The target is L-rhamnose mutarotase from Clostridia.

Target sequence: MERVAFRLKLRPGKKEEYKKMHDEIWPEMLAVLAEAKISNYTIWCSGDDLFGYYEVPDRNHSNRVLASSPVIARWNEVMANIYYPDIDPETGTVREMELMFKYNLTE

Starting nanobody, numbered sequentially along the chain: QVQLQESGGGLVQPGGSLRLSCAASGSVSSSSYMGWYRQAPGKQREPVAISPTPTVTDYAEPVKGRFTISRDNAQNKVYLQMNSLKPEDTAVYYCWLLNFVFTPSSWGQGTQVTVSS

Computed backbone of the complex, before any changes:
Amino acid sequence: MERVAFRLKLRPGKKEEYKKMHDEIWPEMLAVLAEAKISNYTIWCSGDDLFGYYEVPDRNHSNRVLASSPVIARWNEVMANIYYPDIDPETGTVREMELMFKYNLTE
Amino acid sequence: QVQLQESGGGLVQPGGSLRLSCAASGSVSSSSYMGWYRQAPGKQREPVAISPTPTVTDYAEPVKGRFTISRDNAQNKVYLQMNSLKPEDTAVYYCWLLNFVFTPSSWGQGTQVTVSS
């Protein structure tokens, strides 16, 4: 199981729109996340900073599913004016956070 | 799989202009984020201009008002019009594509832009 924590930036004043898009998330977006086998996905907000965490058995599989999805393409279009894709140039992904501690979450 | 190919770099005098072009092939969506990064000698790669959609654009502060990003979704191309070029703009310019917020980026090979008198 791979565990990923990442950071995003909200565009100024867009927190409520961001929350609404996720509260009213498209059923097809949920289906894409399920196809990608993403689980335990949470997103947290402090000011204009977003913090995400998810788990996935195979990041290569999830990346392929997400990269080829027309649902994701439509989601990107809606979300483009809500958050800024602050990419880490060394990894080519959003800024990932280093795991500093884990406690047994099974059971 | 996405492949990106840049062109249009070269040597130009200060105050000159260049237009960079990037052709994308493979699985490319009109709603993929596309843009340009650059890397000067001895520095880290940095964003220059990002177009999450054809109507939303973000520019790095040093290039605002001088550079313009545009997209031709029918031909799967992205362009960077660079005006009022300065020696500080000397770098390898990379085409960039992102299909979703936490998926890996795709990068072109880069095209050299040199601004010198």
């Amino acid at each position: 199981m791979e565990r990923v924590a990442f950071r995003l930036k909200l565009r100024p004043g867009k927190k409520e729109e961001y929350k609404k898009m996720h509260d009213e998330i498209w059923p097809e977006m949920l289906a894409v996340l399920a196809e990608a086998k993403i689980s335990n996905y949470t997103i947290w907000c402090s000011g204009d900073d977003l913090f995400g965490y998810y788990e996935v058995p195979d990041r290569n599989h999830s990346n392929r599913v997400l990269a080829s999805s027309p649902v994701i393409a439509r989601w990107n279009e809606v979300m483009a004016n809500i958050y800024y894709p602050d990419i880490d140039p060394e990894t080519g992904t959003v800024r990932e956070m280093e795991l500093m501690f884990k406690y047994n979450l099974t059971e | 799989q996405v492949q990106l190919q840049e062109s249009g770099g070269g040597l130009v005098q200060p105050g000159g202009s260049l237009r960079l072009s990037c052709a994308a092939s493979g699985s490319v969506s009109s709603s993929s984020y596309m843009g340009w990064y650059r890397q000067a000698p001895g520095k880290q790669r940095e964003p220059v201009a990002i177009s999450p959609t054809p109507t939303v654009t973000d520019y790095a502060e040093p290039v605002k008002g001088r550079f313009t990003i545009s997209r031709d979704n029918a031909q799967n191309k992205v362009y960077l019009q660079m005006n009022s070029l300065k020696p500080e703009d000397t770098a390898v310019y990379y085409c960039w594509l992102l299909n979703f917020v936490f998926t890996p980026s795709s990068w072109g090979q880069g095209t050299q832009v040199t601004v010198s008198s």

All structures and binding effects described here are predicted by computation, with no experimental measurement behind them.

We begin with the mutation Asp58 to Tyr in the binder's CDR2. The aspartate forms a salt bridge with target Arg11 and rests against target Tyr84. Predicted affinity decreases sharply, so the starting design stays. Tyrosine still touches Arg11 but has no negative charge to pair with it, which is the likely cause. Elsewhere, binder Ser31 and Tyr33 each lose a hydrogen bond.

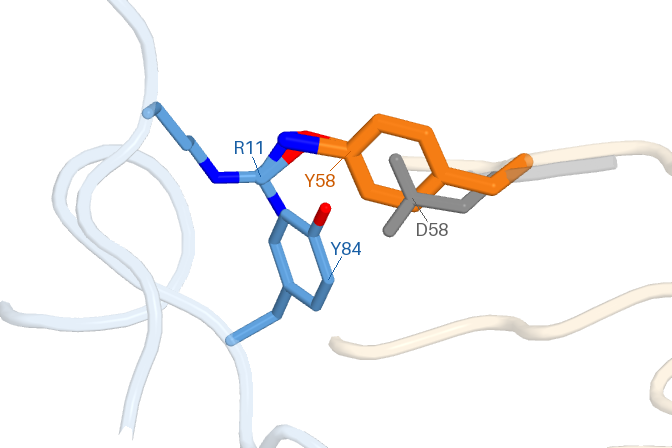
Asp58 to Tyr beside target Arg11 and Tyr84, with the old side chain in gray, the new one in orange and target residues in blue. Only one of the repeated predictions is pictured each time, with dashes for its possible hydrogen bonds; a bond that most other predictions lack is treated as absent in the text.

The next variant changes Ser31 to Gly in CDR1. This serine lies against a target helix, hydrogen bonding to Glu77 and the backbone of Ala73, while its own backbone bonds to Asn76. The mutation is expected to enhance affinity, and the variant becomes the best design so far. Glycine keeps only the backbone bond to Asn76. Lost contacts do not explain a gain, but removing the side chain may let the loop sit more comfortably against the helix.

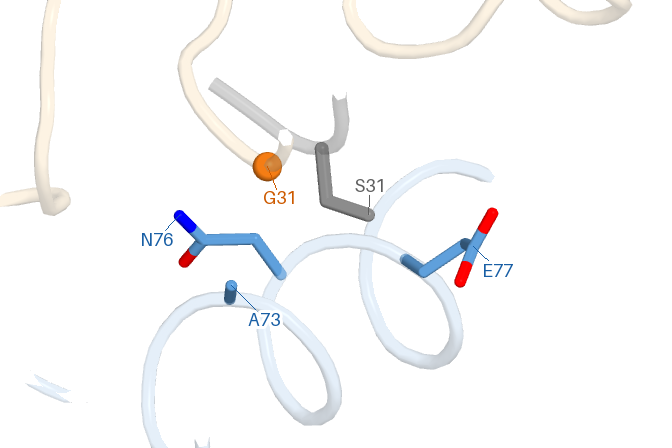
Ser31 to Gly, shown with target Ala73, Asn76 and Glu77.

With Gly31 in place, Phe102 to Leu alters a CDR3 residue that sits among the target's Phe6, Ile38, Tyr41, Tyr54 and Leu66. The result is a better predicted binder, and Leu102 is carried forward. Leucine touches only Phe6 and Tyr54, but binder Val101 now reaches target Val94, and binder Thr103 reaches target Ala67. A smaller nonpolar side chain probably suits this hydrophobic pocket while letting its neighbors settle.

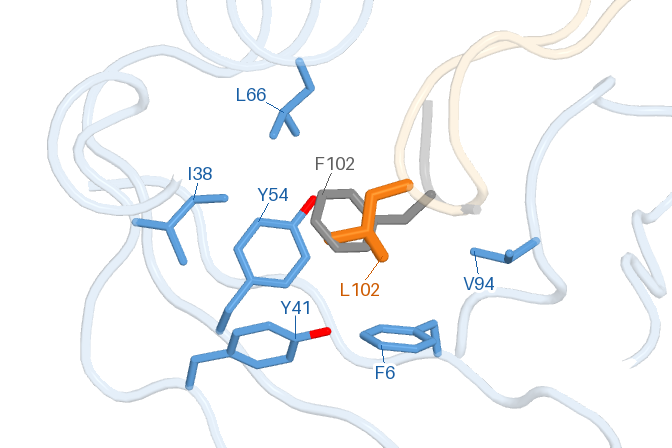
Phe102 to Leu among target Phe6, Ile38, Tyr41, Tyr54, Leu66 and Val94.

Further along CDR3 comes Ser105 to Tyr. The serine hydrogen bonds to Gly92, in a target loop, through both its backbone and its side chain. This variant is expected to be a much weaker binder than the best design so far and is dropped. Tyrosine lies against target Gly92 and Thr93 but makes neither bond, suggesting that its ring keeps the two backbones from pairing.

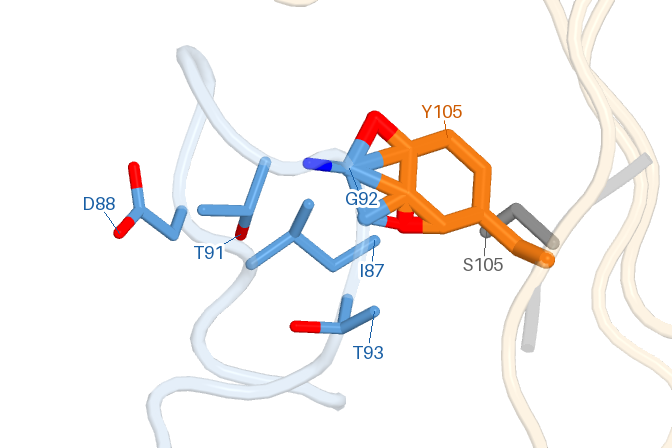
Ser105 to Tyr beside target Ile87, Asp88, Thr91, Gly92 and Thr93.

Trp96 to Tyr exchanges one aromatic residue for another at the base of CDR3, where the tryptophan contacts target Pro85. The change is expected to reduce affinity, so Trp96 stays. Tyrosine loses the proline and only grazes target Ile87. The broader tryptophan ring presumably covers this nonpolar surface better.

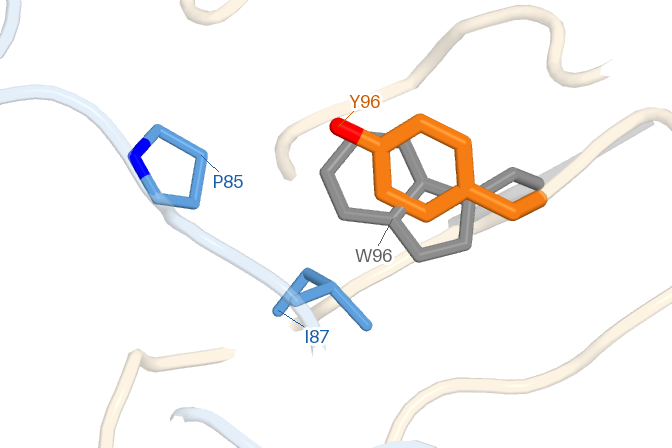
Trp96 to Tyr near target Pro85 and Ile87.

One variant combines Ser29 to Ile in CDR1 with Asp58 to Phe in CDR2. Ser29 just brushes target Ala73, while Asp58 pairs with target Arg11 and touches Tyr84. By the score, the combination is far inferior to the best design so far, and it is set aside. Ile29 finds no stable contact, and Phe58 keeps Tyr84 but loses the salt bridge. The two effects cannot be separated, although the outcome echoes the earlier loss of charge at position 58.

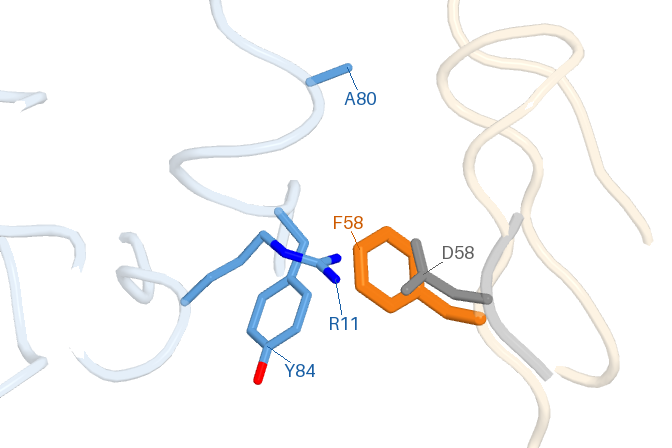
Asp58 to Phe, shown with target Arg11, Ala80 and Tyr84.

Now take Gly31 to His together with Phe100 to Leu. Gly31 makes its backbone bond to target Asn76, and Phe100, in CDR3, lies against target Leu66 and Ile72. Predicted affinity decreases greatly, and neither mutation is kept. The binder cannot be placed on the target with confidence, so there are no new contacts to interpret. Crowding at position 31, poorer filling at position 100, or both could be responsible.

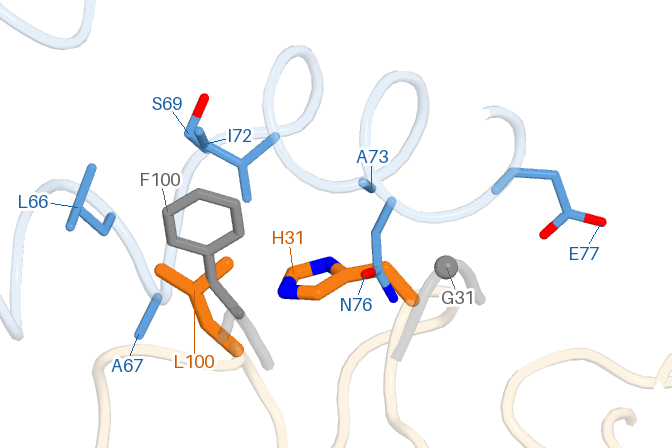
Gly31 to His and Phe100 to Leu, with target Leu66, Ala67, Ile72, Ala73, Asn76 and Glu77.

Leu98 to Trp enlarges a CDR3 residue that contacts target Ile87. Predicted affinity is essentially unchanged, and the design keeps its leucine. Tryptophan spreads over target Tyr83, Pro85, Ile87 and Val94, but binder Val101 loses its hold on target Leu8, Tyr83 and Val94. The two binder residues appear to compete for one surface, so what one gains the other gives up.

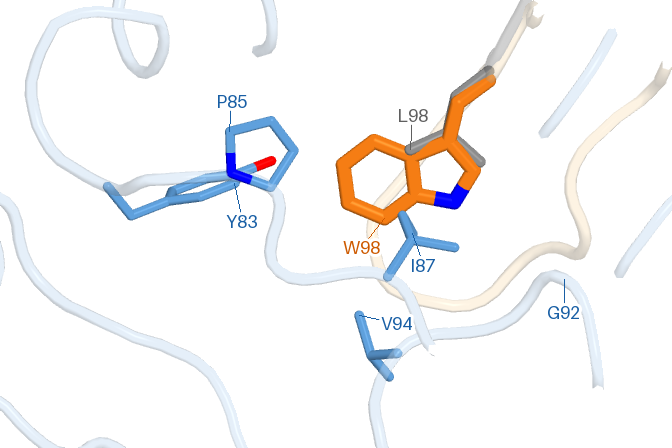
Leu98 to Trp among target Tyr83, Pro85, Ile87, Gly92 and Val94.

Another pair is Gly31 to Ala and Leu102 to Phe. The glycine bonds through its backbone to target Asn76, and the leucine touches target Phe6 and Tyr54. This makes a poorer predicted binder, so Gly31 and Leu102 remain. Ala31 contacts target Ala73 and Glu77 but lacks the Asn76 bond. Phe102 recovers its wider set of pocket contacts, while binder Val101 and Thr103 lose the ones they had gained. That fits the earlier preference for leucine, though the alanine's share is unknown.

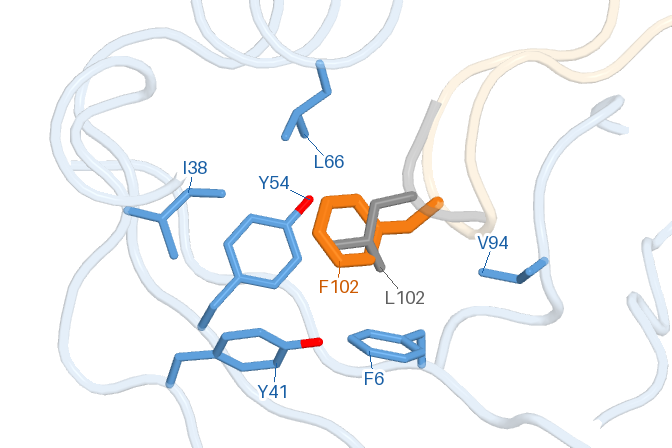
Leu102 to Phe among target Phe6, Ile38, Tyr41, Tyr54, Leu66 and Val94.

Asp58 to Val puts a small nonpolar side chain in place of the CDR2 aspartate that engages target Arg11 and Tyr84. The mutation is expected to reduce affinity severely and is not retained. Valine makes only glancing contact with Arg11. Since a small neutral residue fares as poorly as the aromatic ones, the missing charge is a likelier explanation than bulk.

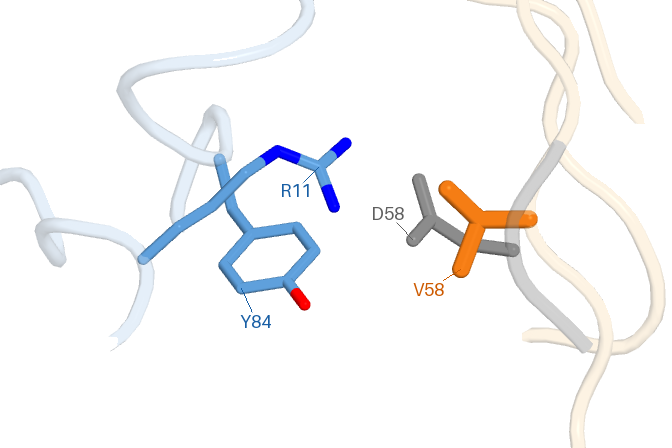
Asp58 to Val beside target Arg11 and Tyr84.

In CDR3, Thr103 to Asp changes a residue nestled against Asn63, Leu66 and Ala67 of a target helix. A much weaker binder is expected, and the threonine stays. Aspartate only skims target Asn63, Ala67 and Gly92, and binder Val101 and Pro104 lose contacts on either side. A charge probably costs too much to bury against this uncharged, partly nonpolar patch.

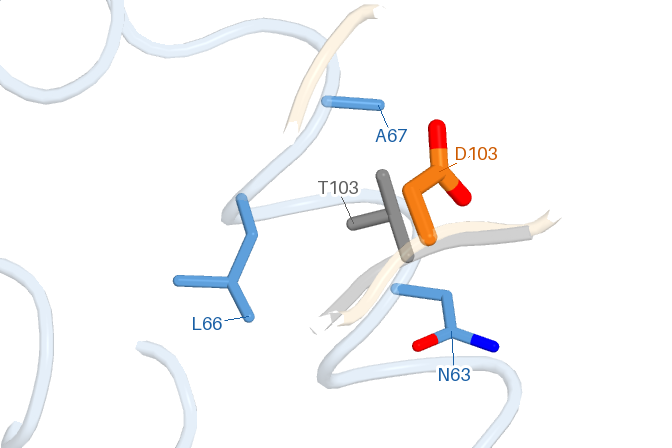
Thr103 to Asp against target Asn63, Leu66 and Ala67.

Ser105 to Gly removes the CDR3 side chain that, along with its backbone, hydrogen bonds to target Gly92. The variant is about level with the best design so far by the score and is not adopted. Gly105 bonds through its backbone to target Thr93, and binder Trp96 takes up a hydrogen bond to the Gly92 backbone. A few contacts come and go elsewhere. The serine hydroxyl seems dispensable when other bonds to this loop replace it.

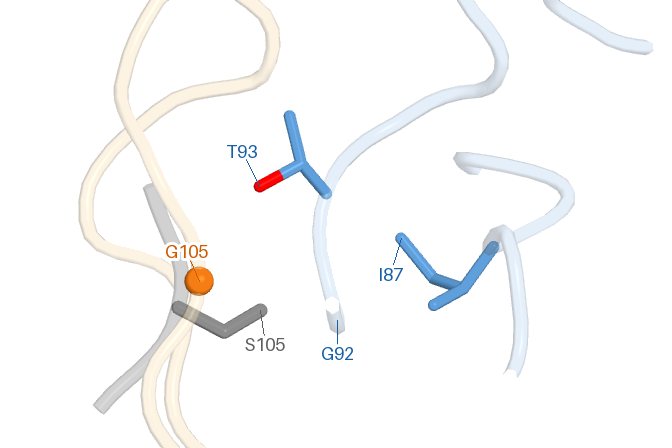
Ser105 to Gly near target Ile87, Gly92 and Thr93.

Thr103 to Ile and Ser105 to Val together replace two CDR3 hydroxyl residues with branched hydrocarbons. Thr103 touches target Asn63, Leu66 and Ala67, and Ser105 bonds to target Gly92. Predicted affinity decreases, and both mutations are discarded. Ile103 keeps the same partners. Val105 retains the backbone bond and adds contact with target Ile87, but cannot make the side-chain bond, and binder Pro104 slips off target Asn63. The added bulk may shift the loop, though neither mutation can be singled out.

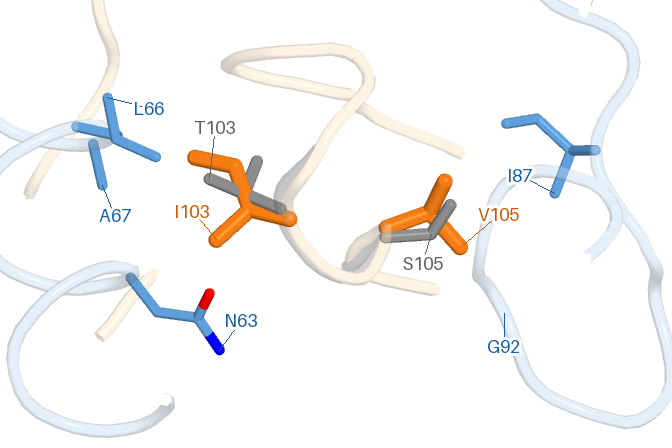
Thr103 to Ile and Ser105 to Val, with target Asn63, Leu66, Ala67, Ile87 and Gly92.

The following variant joins Val56 to Thr in CDR2 with Asn99 to Pro in CDR3. Val56 rests on target Ala80 and Asn81, while Asn99 touches target Ala67 and bonds through its backbone to Asn76. Little change in affinity is expected, so the best design so far stands. Thr56 meets the same partners more lightly, and Pro99 preserves both interactions. Proline has no backbone NH, which suggests that the bond uses the carbonyl and does not depend on the asparagine side chain.

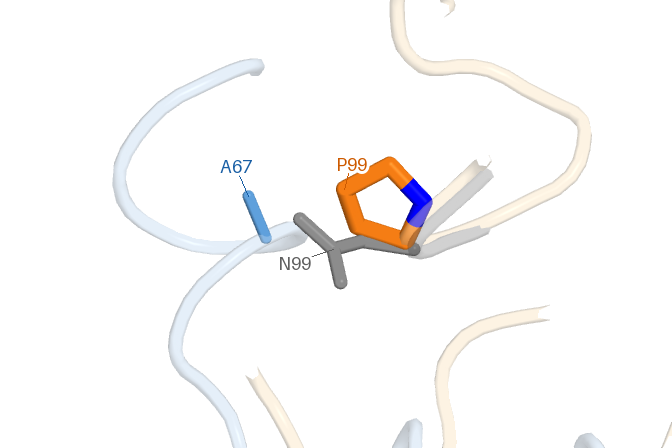
Asn99 to Pro next to target Ala67.

With Phe100 to Met, a flexible chain replaces the CDR3 ring that lies against target Leu66 and Ile72. The variant is a poorer predicted binder, and Phe100 is retained. Methionine holds on to Ile72 but loses Leu66. It is hydrophobic, yet apparently lacks the broad, rigid face needed to span both helical residues.

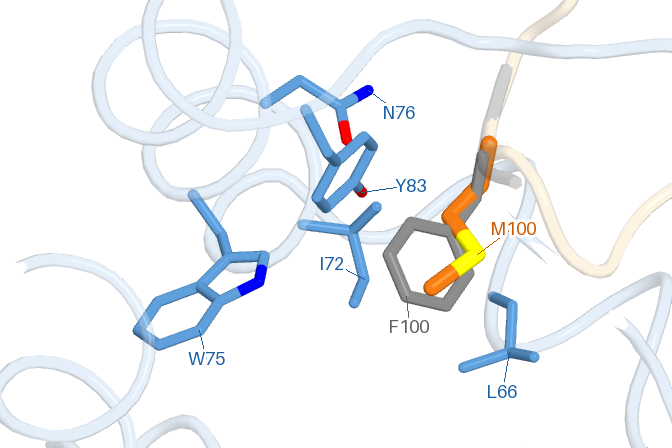
Phe100 to Met among target Leu66, Ile72, Trp75, Asn76 and Tyr83.

Leu102 to Arg brings a positive charge to the CDR3 position that contacts target Phe6 and Tyr54. This is expected to reduce affinity, so leucine stays. Arginine keeps Phe6 and forms a hydrogen bond with target Tyr41, but loses Tyr54. The new bond probably does not repay the cost of drawing a charge out of water into a hydrophobic pocket.

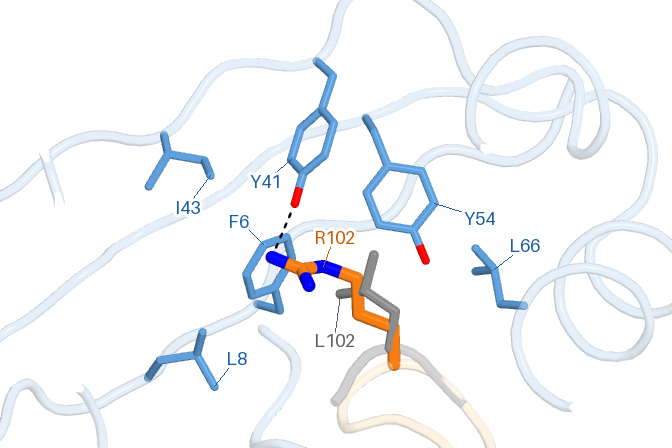
Leu102 to Arg among target Phe6, Leu8, Tyr41, Ile43, Tyr54 and Leu66.

Phe100 to Lys swaps the CDR3 ring on target Leu66 and Ile72 for a long, charged side chain. Predicted affinity decreases steeply, and the variant is dropped. No reliable binding arrangement emerges, so the explanation is tentative. Lysine lacks the ring, as methionine does, and also brings a charge to a nonpolar surface.

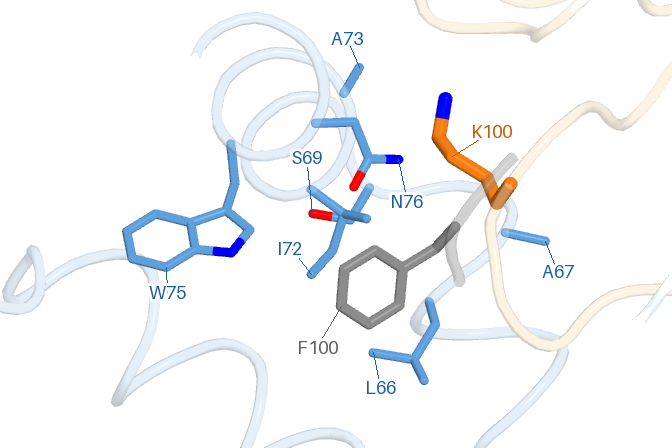
Phe100 to Lys, shown with target Leu66, Ala67, Ile72, Ala73, Trp75 and Asn76.

Consider Pro52 to Tyr in CDR2 combined with Ser105 to Gly in CDR3. Pro52 touches target Ala80, and Ser105 hydrogen bonds to target Gly92. The pair is expected to enhance affinity, and this variant becomes the best design so far. Tyr52 lies against target Tyr84, which binder Asp58 no longer touches, and binder Tyr33 gains a bond to the backbone of target Asn76. As before, Gly105 bonds to target Thr93 and binder Trp96 to target Gly92. Because Ser105 to Gly alone made little difference, the gain probably comes from Tyr52 and its aromatic contact, although that mutation was seen only alongside Gly105.

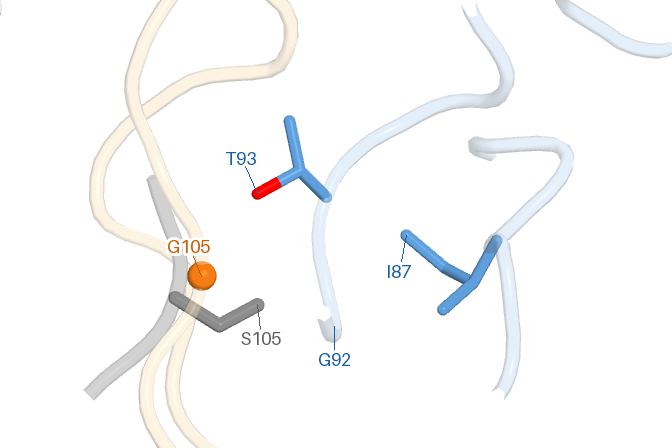
Ser105 to Gly beside target Ile87, Gly92 and Thr93.

The best design overall carries Ser31 to Gly, Pro52 to Tyr, Phe102 to Leu and Ser105 to Gly. It is expected to be a far stronger binder than the starting nanobody, and its interface is predicted with confidence.

Final sequence: QVQLQESGGGLVQPGGSLRLSCAASGSVSSGSYMGWYRQAPGKQREPVAISYTPTVTDYAEPVKGRFTISRDNAQNKVYLQMNSLKPEDTAVYYCWLLNFVLTPGSWGQGTQVTVSS

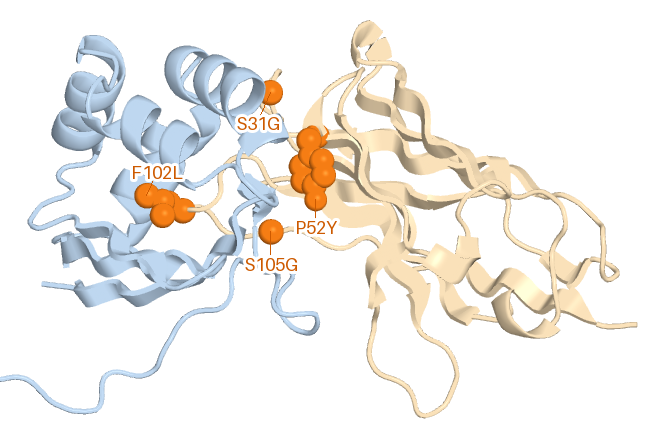
The whole final complex, with the target in pale blue, the binder in pale orange and the side chains that differ from the start as orange spheres.

Against this target, the predictions favor a largely hydrophobic CDR3 supported by a salt bridge from CDR2. They favor a negative charge at binder position 58, facing target Arg11, and a phenylalanine ring at position 100, across target Leu66 and Ile72. Position 102 does best with a medium-sized nonpolar residue such as leucine in the pocket around target Phe6 and Tyr54. Tryptophan at 96 and threonine at 103 are worth keeping, and tyrosine at 52 appears to suit target Tyr84. Small residues are preferred where the backbone makes the hydrogen bond: glycine at 31, beside target Asn76, and glycine or serine at 105, beside target Gly92 and Thr93.

The predictions disfavor neutral replacements for Asp58, the charged residues tried at binder positions 100, 102 and 103, and a bulky ring at 105. They also give no reward for extra contact alone, since a larger side chain at 98 or 102 gains its contacts at the expense of its neighbors.